Researcher: A binder has to pay for stripping water from charged groups while fitting closely against nonpolar ones, and this site on a bacterial polyketide cyclase mixes both: aspartates, histidines, aromatic rings and prolines.

The target sequence is: MPDLTITRVFDAPRELVFAAWIDPDQLASWLGPHGYTGSAVTLATRPGGAWRACIRSPDGDEHWMHGVYREITAPARLVFTFVWDTEGDLRTETLVTIDFADFDGKTEMTFVQTGFPTPADRDGHHDGWTSSFADLTGFIHHRREEDR

The starting minibinder, 67 residues long, is: GLSEEEMRARARAFLEVLAARYKQRVEEDGLPRDPDAAVDQILQGFFPNPSEATKALLKELVRRALR

Folding the sequences together gives this model.
């Protein structure tokens, strides 16, 4: 079964990076690849709690996603399921595991997603998350400057 | 925030990245040089139910990348 792993270092403490994932307004600000806008984020941030979000293209395509939190250990670890909302199309539920390690006052985020049915599914998610995490970097560094 | 024009340019740039990544897979993994097959593979895992406009643009970008 193909899996993906993305590791990224943020110049910010783990608490700030972790908050960007679990605060609905923050998540909406960075979620989605370049040019996409996050919206309609609802997060029941507890084990067993449901979450749902939408990303929109500038041309009006909407892509809805949802899942369930499995583990929330602030600021170190977040585990949740992920699946696209698709009309008439059965998408395989995947599992996201995110570890946040302190790295000399910075954060090393390790993002693992498992359960893809094909390498093409994994590669599409990898490209999308890679683009989205570049936007997360900008969001985190902007937030850090505001908190000085 | 960014203007609508800037957001459209960023979204197009993302699709260009996807096309370039597909070209790399053609060269490394022997995937088909067929833009129609490429669009289906690229969007399979990320853009459920993409618009025809998105598919047409990505197909053109793949065609350019494979030249």
């Amino acid at each position: 079964m193909p899996d993906l792993t993305i590791t990224r270092v943020f110049d910010a403490p783990r608490e700030l990076v972790f908050a960007a994932w679990i605060d609905p307004d923050q998540l909406a600000s960075w979620l989605g690849p370049h040019g996409y806008t996050g919206s309609a984020v609802t997060l029941a941030t507890r084990p067993g709690g449901a979450w749902r979000a939408c990303i929109r293209s500038p041309d009006g395509d909407e892509h809805w996603m949802h899942g369930v939190y499995r583990e929330i250990t602030a600021p170190a670890r977040l585990v949740f399921t992920f699946v696209w909302d698709t009309e008439g199309d059965l998408r395989t539920e995947t599992l996201v595991t995110i570890d946040f390690a302190d790295f000399d006052g910075k954060t090393e985020m390790t993002f693992v997603q498992t359960g893809f049915p094909t390498p093409a599914d994994r590669d599409g998610h990898h490209d999308g998350w890679t683009s989205s995490f570049a936007d997360l970097t900008g969001f985190i560094h902007h937030r850090r400057e505001e908190d000085r | 925030g960014l203007s609508e024009e800037e957001m459209r340019a960023r979204a197009r740039a993302f699709l260009e990245v996807l096309a370039a990544r597909y070209k790399q897979r053609v060269e490394e993994d022997g995937l088909p040089r067929d833009p129609d097959a490429a669009v289906d593979q690229i969007l399979q895992g990320f853009f459920p139910n993409p618009s025809e406009a998105t598919k047409a643009l990505l197909k053109e970008l793949v065609r350019r990348a494979l030249r």

Modeller: Every structure and binding effect here is computed, not measured. The starting design has no reliable placement on the target.

Researcher: Is F46->L, in the binder's second helix, a gain or a loss?

Modeller: A large predicted gain. The binder now settles into place, with L46 against target G124 and its backbone hydrogen-bonded to target W84. Leucine probably fits where a rigid ring cannot. This design becomes the template, the best so far, on which further replacements are made.

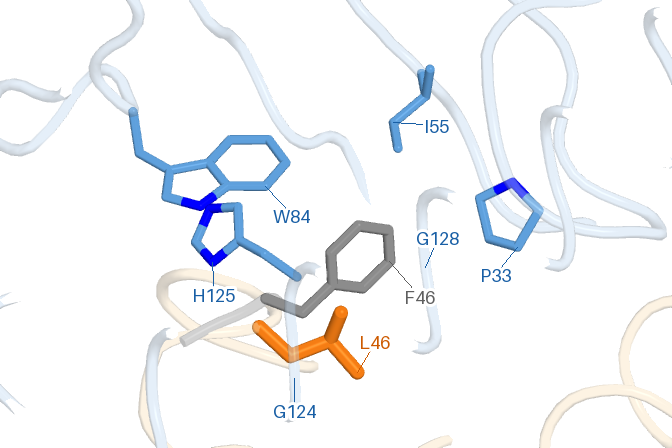
F46->L near target W84 and G124, with the old side chain gray, the new one orange and target residues blue. In every panel, a dashed line is a polar contact in that particular model; a bond that most other predictions lack is treated as absent in the text.

Researcher: Do A11->L, R25->N and F47->S together help or harm?

Modeller: They harm predicted binding greatly, leaving no dependable pose. In the template, A11 rests on target G35 and P58, R25 grazes target D123, and F47 lies against target Y36, H63 and W84. Losing that ring is a plausible cause, though not isolated here.

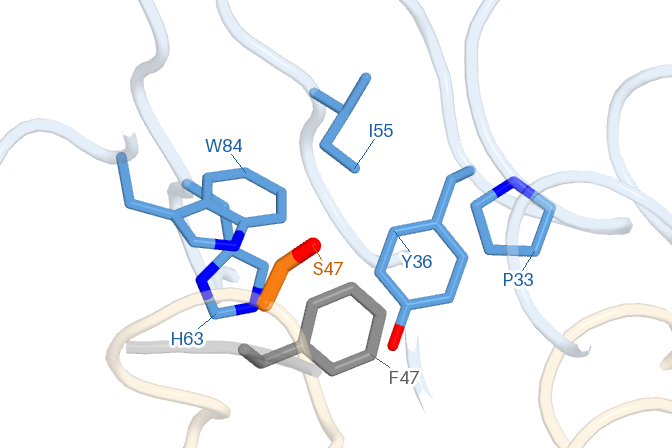
F47->S, overlaid on the template's pose, near target Y36, H63 and W84.

Researcher: Does A11->Q alone outperform the template?

Modeller: No, it is predicted to do far worse. Alanine's fit against target G35 and P58 gives way to an uncertain placement. Perhaps glutamine's neutral amide finds no partner good enough to repay its burial.

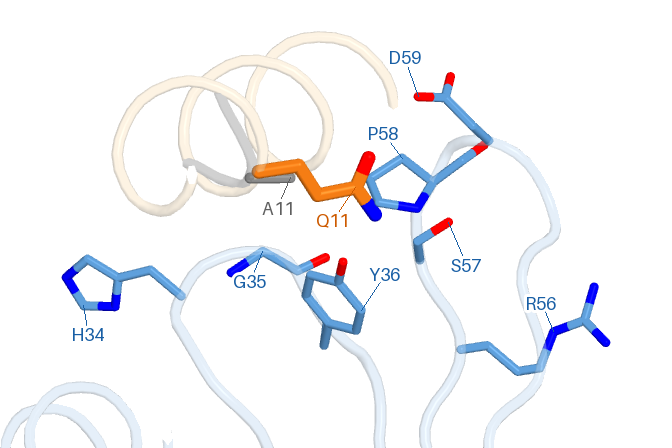
A11->Q, overlaid on the template's pose, near target G35 and P58.

Researcher: How do F14->Y, N49->E and P50->I change binding?

Modeller: They erode it severely in the prediction, and no clear pose remains. F14 sits against target P33, G128 and S131, where an added hydroxyl might crowd. The binder's loop residues N49 and P50 only brush the target, but any of the three could be responsible.

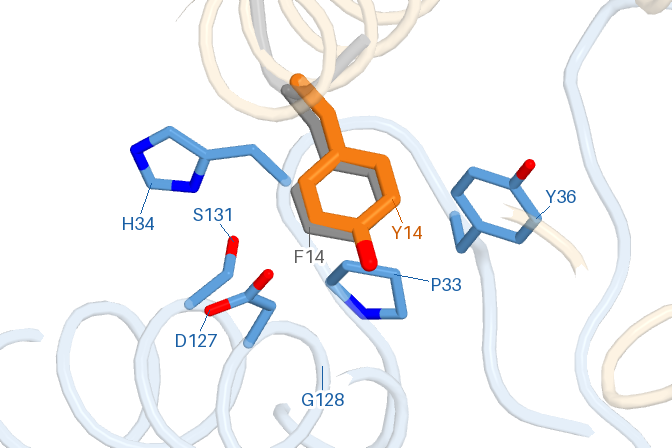
F14->Y, overlaid on the template's pose, near target P33, G128 and S131.

Researcher: Is T54->S, in the third helix, a gain or a loss?

Modeller: A predicted wash, so the template stays. Both residues hydrogen-bond to target D61, suggesting that threonine's methyl matters little. A new backbone hydrogen bond from binder F47 to target R91 brings no evident benefit.

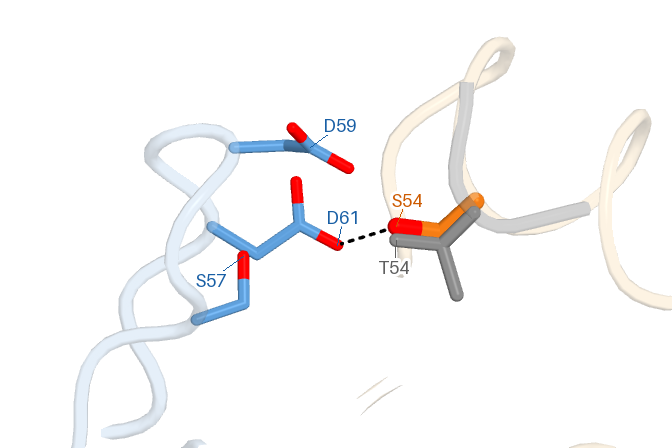
T54->S near target S57, D59 and D61.

Researcher: Tell me plainly whether L46->I helps or harms.

Modeller: It harms modelled binding. Isoleucine keeps the contacts with target W84 and G124, and binder F47 even adds target P33, so the contacts don't explain it. Branching next to the backbone may suit this helix less well.

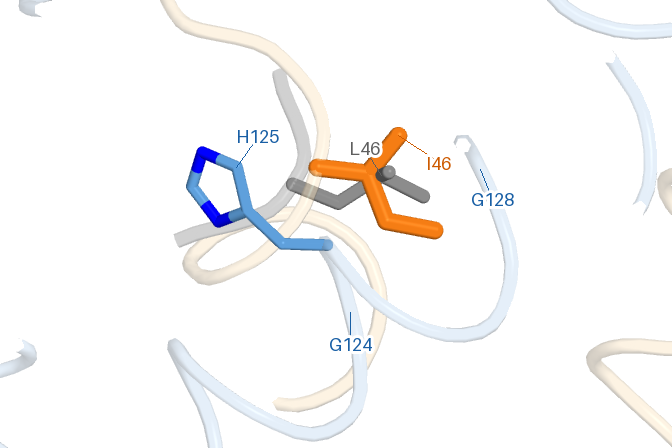
L46->I near target G124, H125 and G128.

Researcher: Is it correct that P50->I alone beats the template?

Modeller: No, it is predicted to fall far behind, with no settled pose. P50 only skims target D61 and H63, so its value may lie in shaping the loop that carries binder F47.

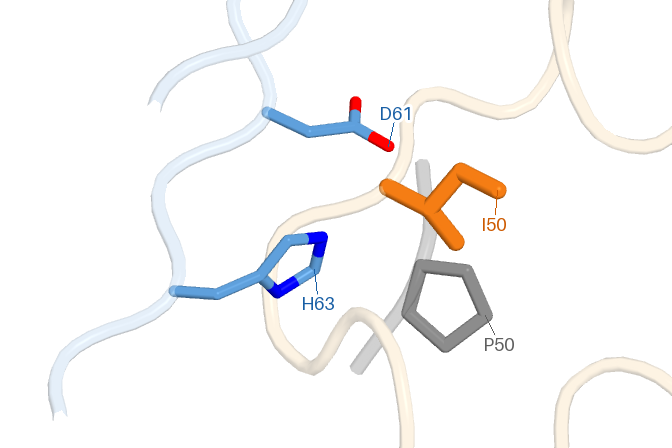
P50->I, overlaid on the template's pose, near target D61 and H63.

Researcher: What do A11->S, Q44->F and P48->V do to binding?

Modeller: They erode predicted binding. S11 keeps target P58 but loses G35. F44 trades glancing contacts for packing and a backbone hydrogen bond with target R91. V48 retains the backbone bond to target H63 and contact with W84, but its other packing shifts from H63 to T86 and R91. The blame cannot be apportioned.

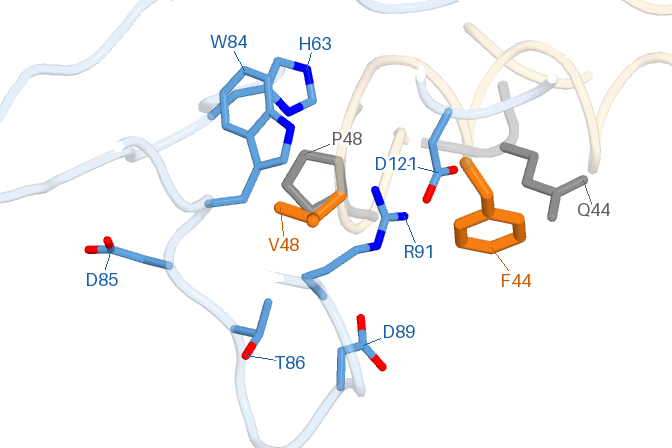
P48->V and Q44->F near target H63, W84, T86 and R91.

Researcher: Are E4->R, R8->N and A13->E, all in the first helix, a gain or a loss?

Modeller: A predicted gain, and all three enter the template. R4 takes over R8's hydrogen bond to the backbone of target P58. N8 still touches that proline but lacks R8's salt bridge to target D59, and E13 hardly reaches target H34. Binder M7 and F47 gain packing on target P58 and P33 respectively, while L46 loses its backbone bond and P48 its packing on target H63. No single replacement can take the credit.

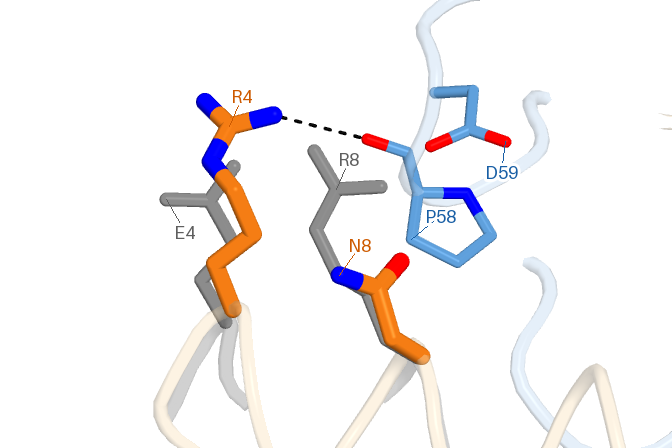
R8->N and E4->R near target P58 and D59.

Researcher: Does R10->P help or harm?

Modeller: It does great harm in the prediction, and the placement becomes unreliable. R10 leans on target H34. Proline removes that side chain and, lacking a backbone NH, probably disrupts the first helix.

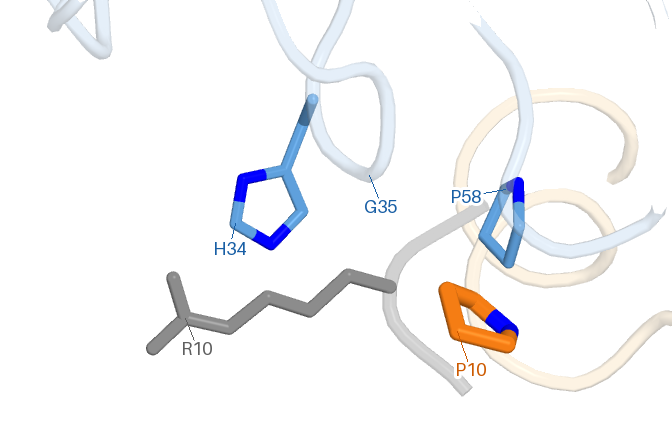
R10->P near target H34, G35 and P58.

Researcher: Does a design with R10->K, A11->G and Q44->S outperform the template?

Modeller: No, its computed binding is far poorer. K10 hydrogen-bonds to target H34, and S44 exchanges packing on target A120 for a backbone bond to R91. But G11 scarcely meets the surface, and binder R4, M7 and N8 all let go of target P58. Flexible glycine may loosen the helix, though it is not tested alone.

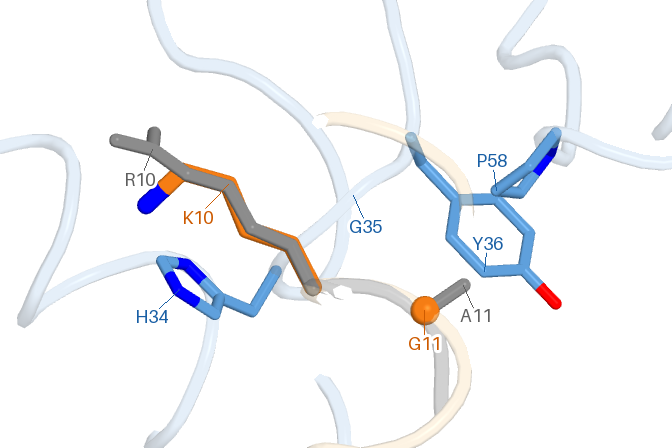
A11->G and R10->K near target H34, G35 and P58.

Researcher: Briefly, how does G45->T change binding?

Modeller: It sharply erodes predicted binding, leaving no trustworthy pose. G45 lightly touches target L90, A120, D121, G124 and H125. Such a close approach probably leaves no room for a branched side chain.

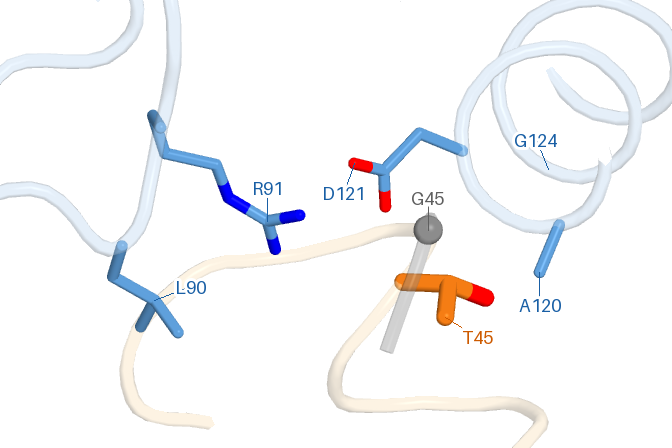
G45->T near target L90, A120, D121 and G124.

Researcher: Is F47->D a gain or a loss?

Modeller: A large predicted loss, with no definite placement. F47 nestles among target P33, Y36, I55, H63 and W84. Aspartate would underfill this largely nonpolar pocket and bury a charge in it.

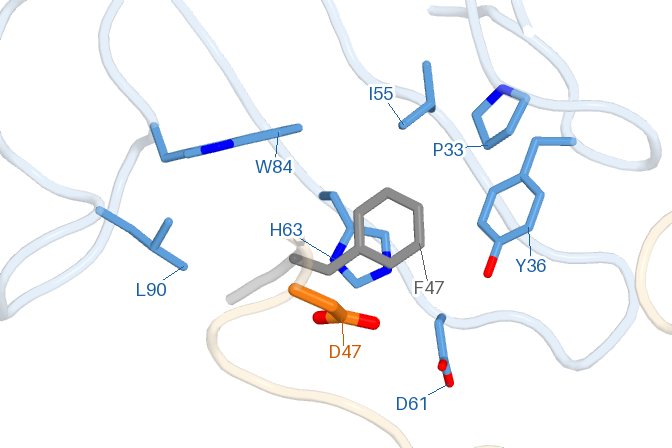
F47->D, overlaid on the template's pose, near target Y36, I55 and W84.

Researcher: Does A11->K help or harm?

Modeller: It helps predicted binding and joins the template. Where alanine touches only target P58, lysine lies along target Y36 and D59, hydrogen-bonds to S57, and forms salt bridges with D59 and D61. Binder R10 also gains a hydrogen bond to target H34 and a salt bridge to D135, while binder N8 leaves target P58. Length alone, then, seems not to be glutamine's problem; a positive tip probably makes the reach worthwhile.

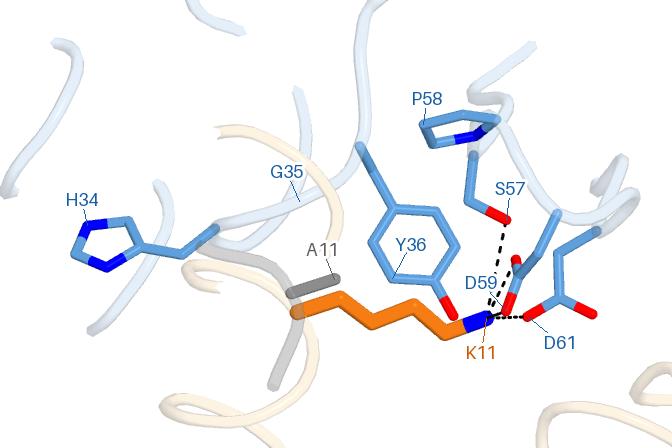
A11->K near target Y36, S57, D59 and D61.

Researcher: Does E13->D beat the template?

Modeller: No, the prediction puts them on par, and E13 stays. Neither acid holds a lasting contact with the target. The backbone bond from binder L46 to target W84, present again in the template, drops out at no apparent cost.

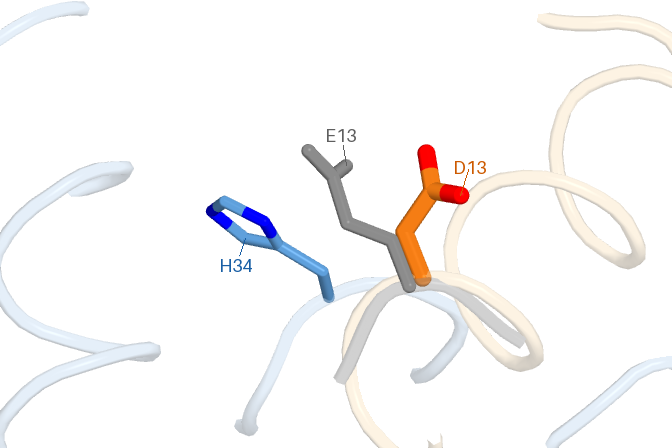
E13->D near target H34.

Researcher: How do F14->A, R25->F and F47->R affect binding?

Modeller: They erode modelled binding drastically, and no convincing pose emerges. The design gives up F14's ring against target P33, D127, G128 and S131, R25's salt bridge to target D123, and F47's fit in the pocket. Each could contribute.

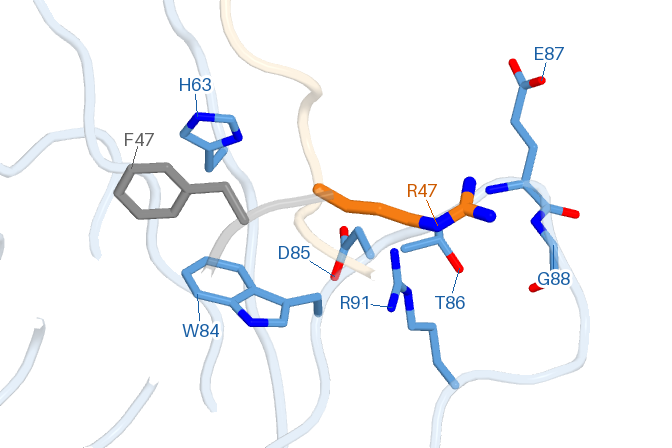
F47->R, overlaid on the template's pose, near target H63, W84 and R91.

Researcher: Is F47->Q a gain or a loss?

Modeller: A large predicted loss, again without a reliable pose. Glutamine is uncharged, so the pocket around target Y36 and W84 seems to need a broad nonpolar face as well as neutrality.

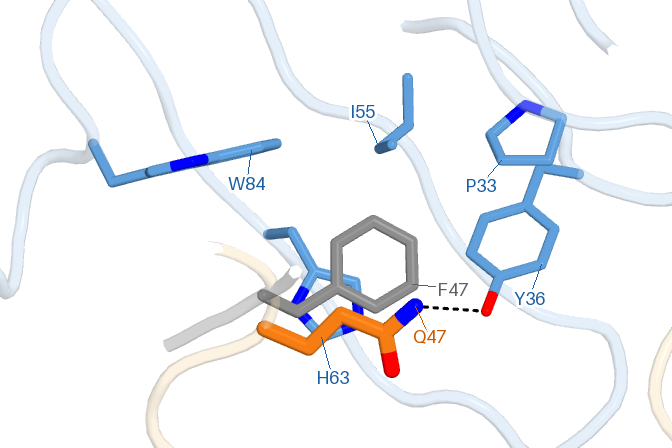
F47->Q, overlaid on the template's pose, near target Y36, I55 and W84.

Researcher: Which design ranks best overall?

Modeller: The one carrying F46->L, E4->R, R8->N, A13->E and A11->K. Its predicted binding is far better than the start's, and its interface is modelled with confidence.

Its sequence is: GLSREEMNARKREFLEVLAARYKQRVEEDGLPRDPDAAVDQILQGLFPNPSEATKALLKELVRRALR

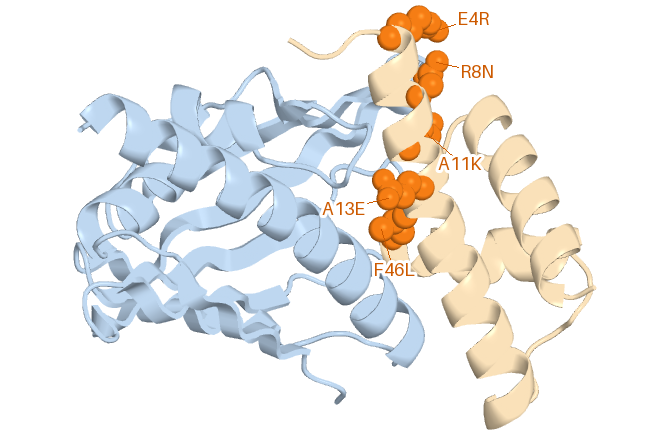
The final complex, with the target pale blue, the binder pale orange and side chains that differ from the start as orange spheres.

Researcher: What does this target want from a binder?

Modeller: The predictions favor a closely fitted nonpolar center: phenylalanine at binder position 47 for the pocket, leucine at 46, glycine at 45 for close approach, and proline at 50, probably for loop shape.

Around it, they favor positive side chains facing the target's aspartates, most clearly K11 reaching target D59 and D61. Binder R10, R21 and R25 pair with target D135, D127 and D123 respectively, binder R4 and M7 hold target P58, and binder F14 covers target P33 and G128, though these contacts' separate worth is less certain. Binder position 54 accepts threonine or serine, and 13 either acid.

They disfavor polar residues at 47, phenylalanine or isoleucine at 46, threonine at 45, isoleucine at 50, glutamine at 11, and proline at 10 within the first helix.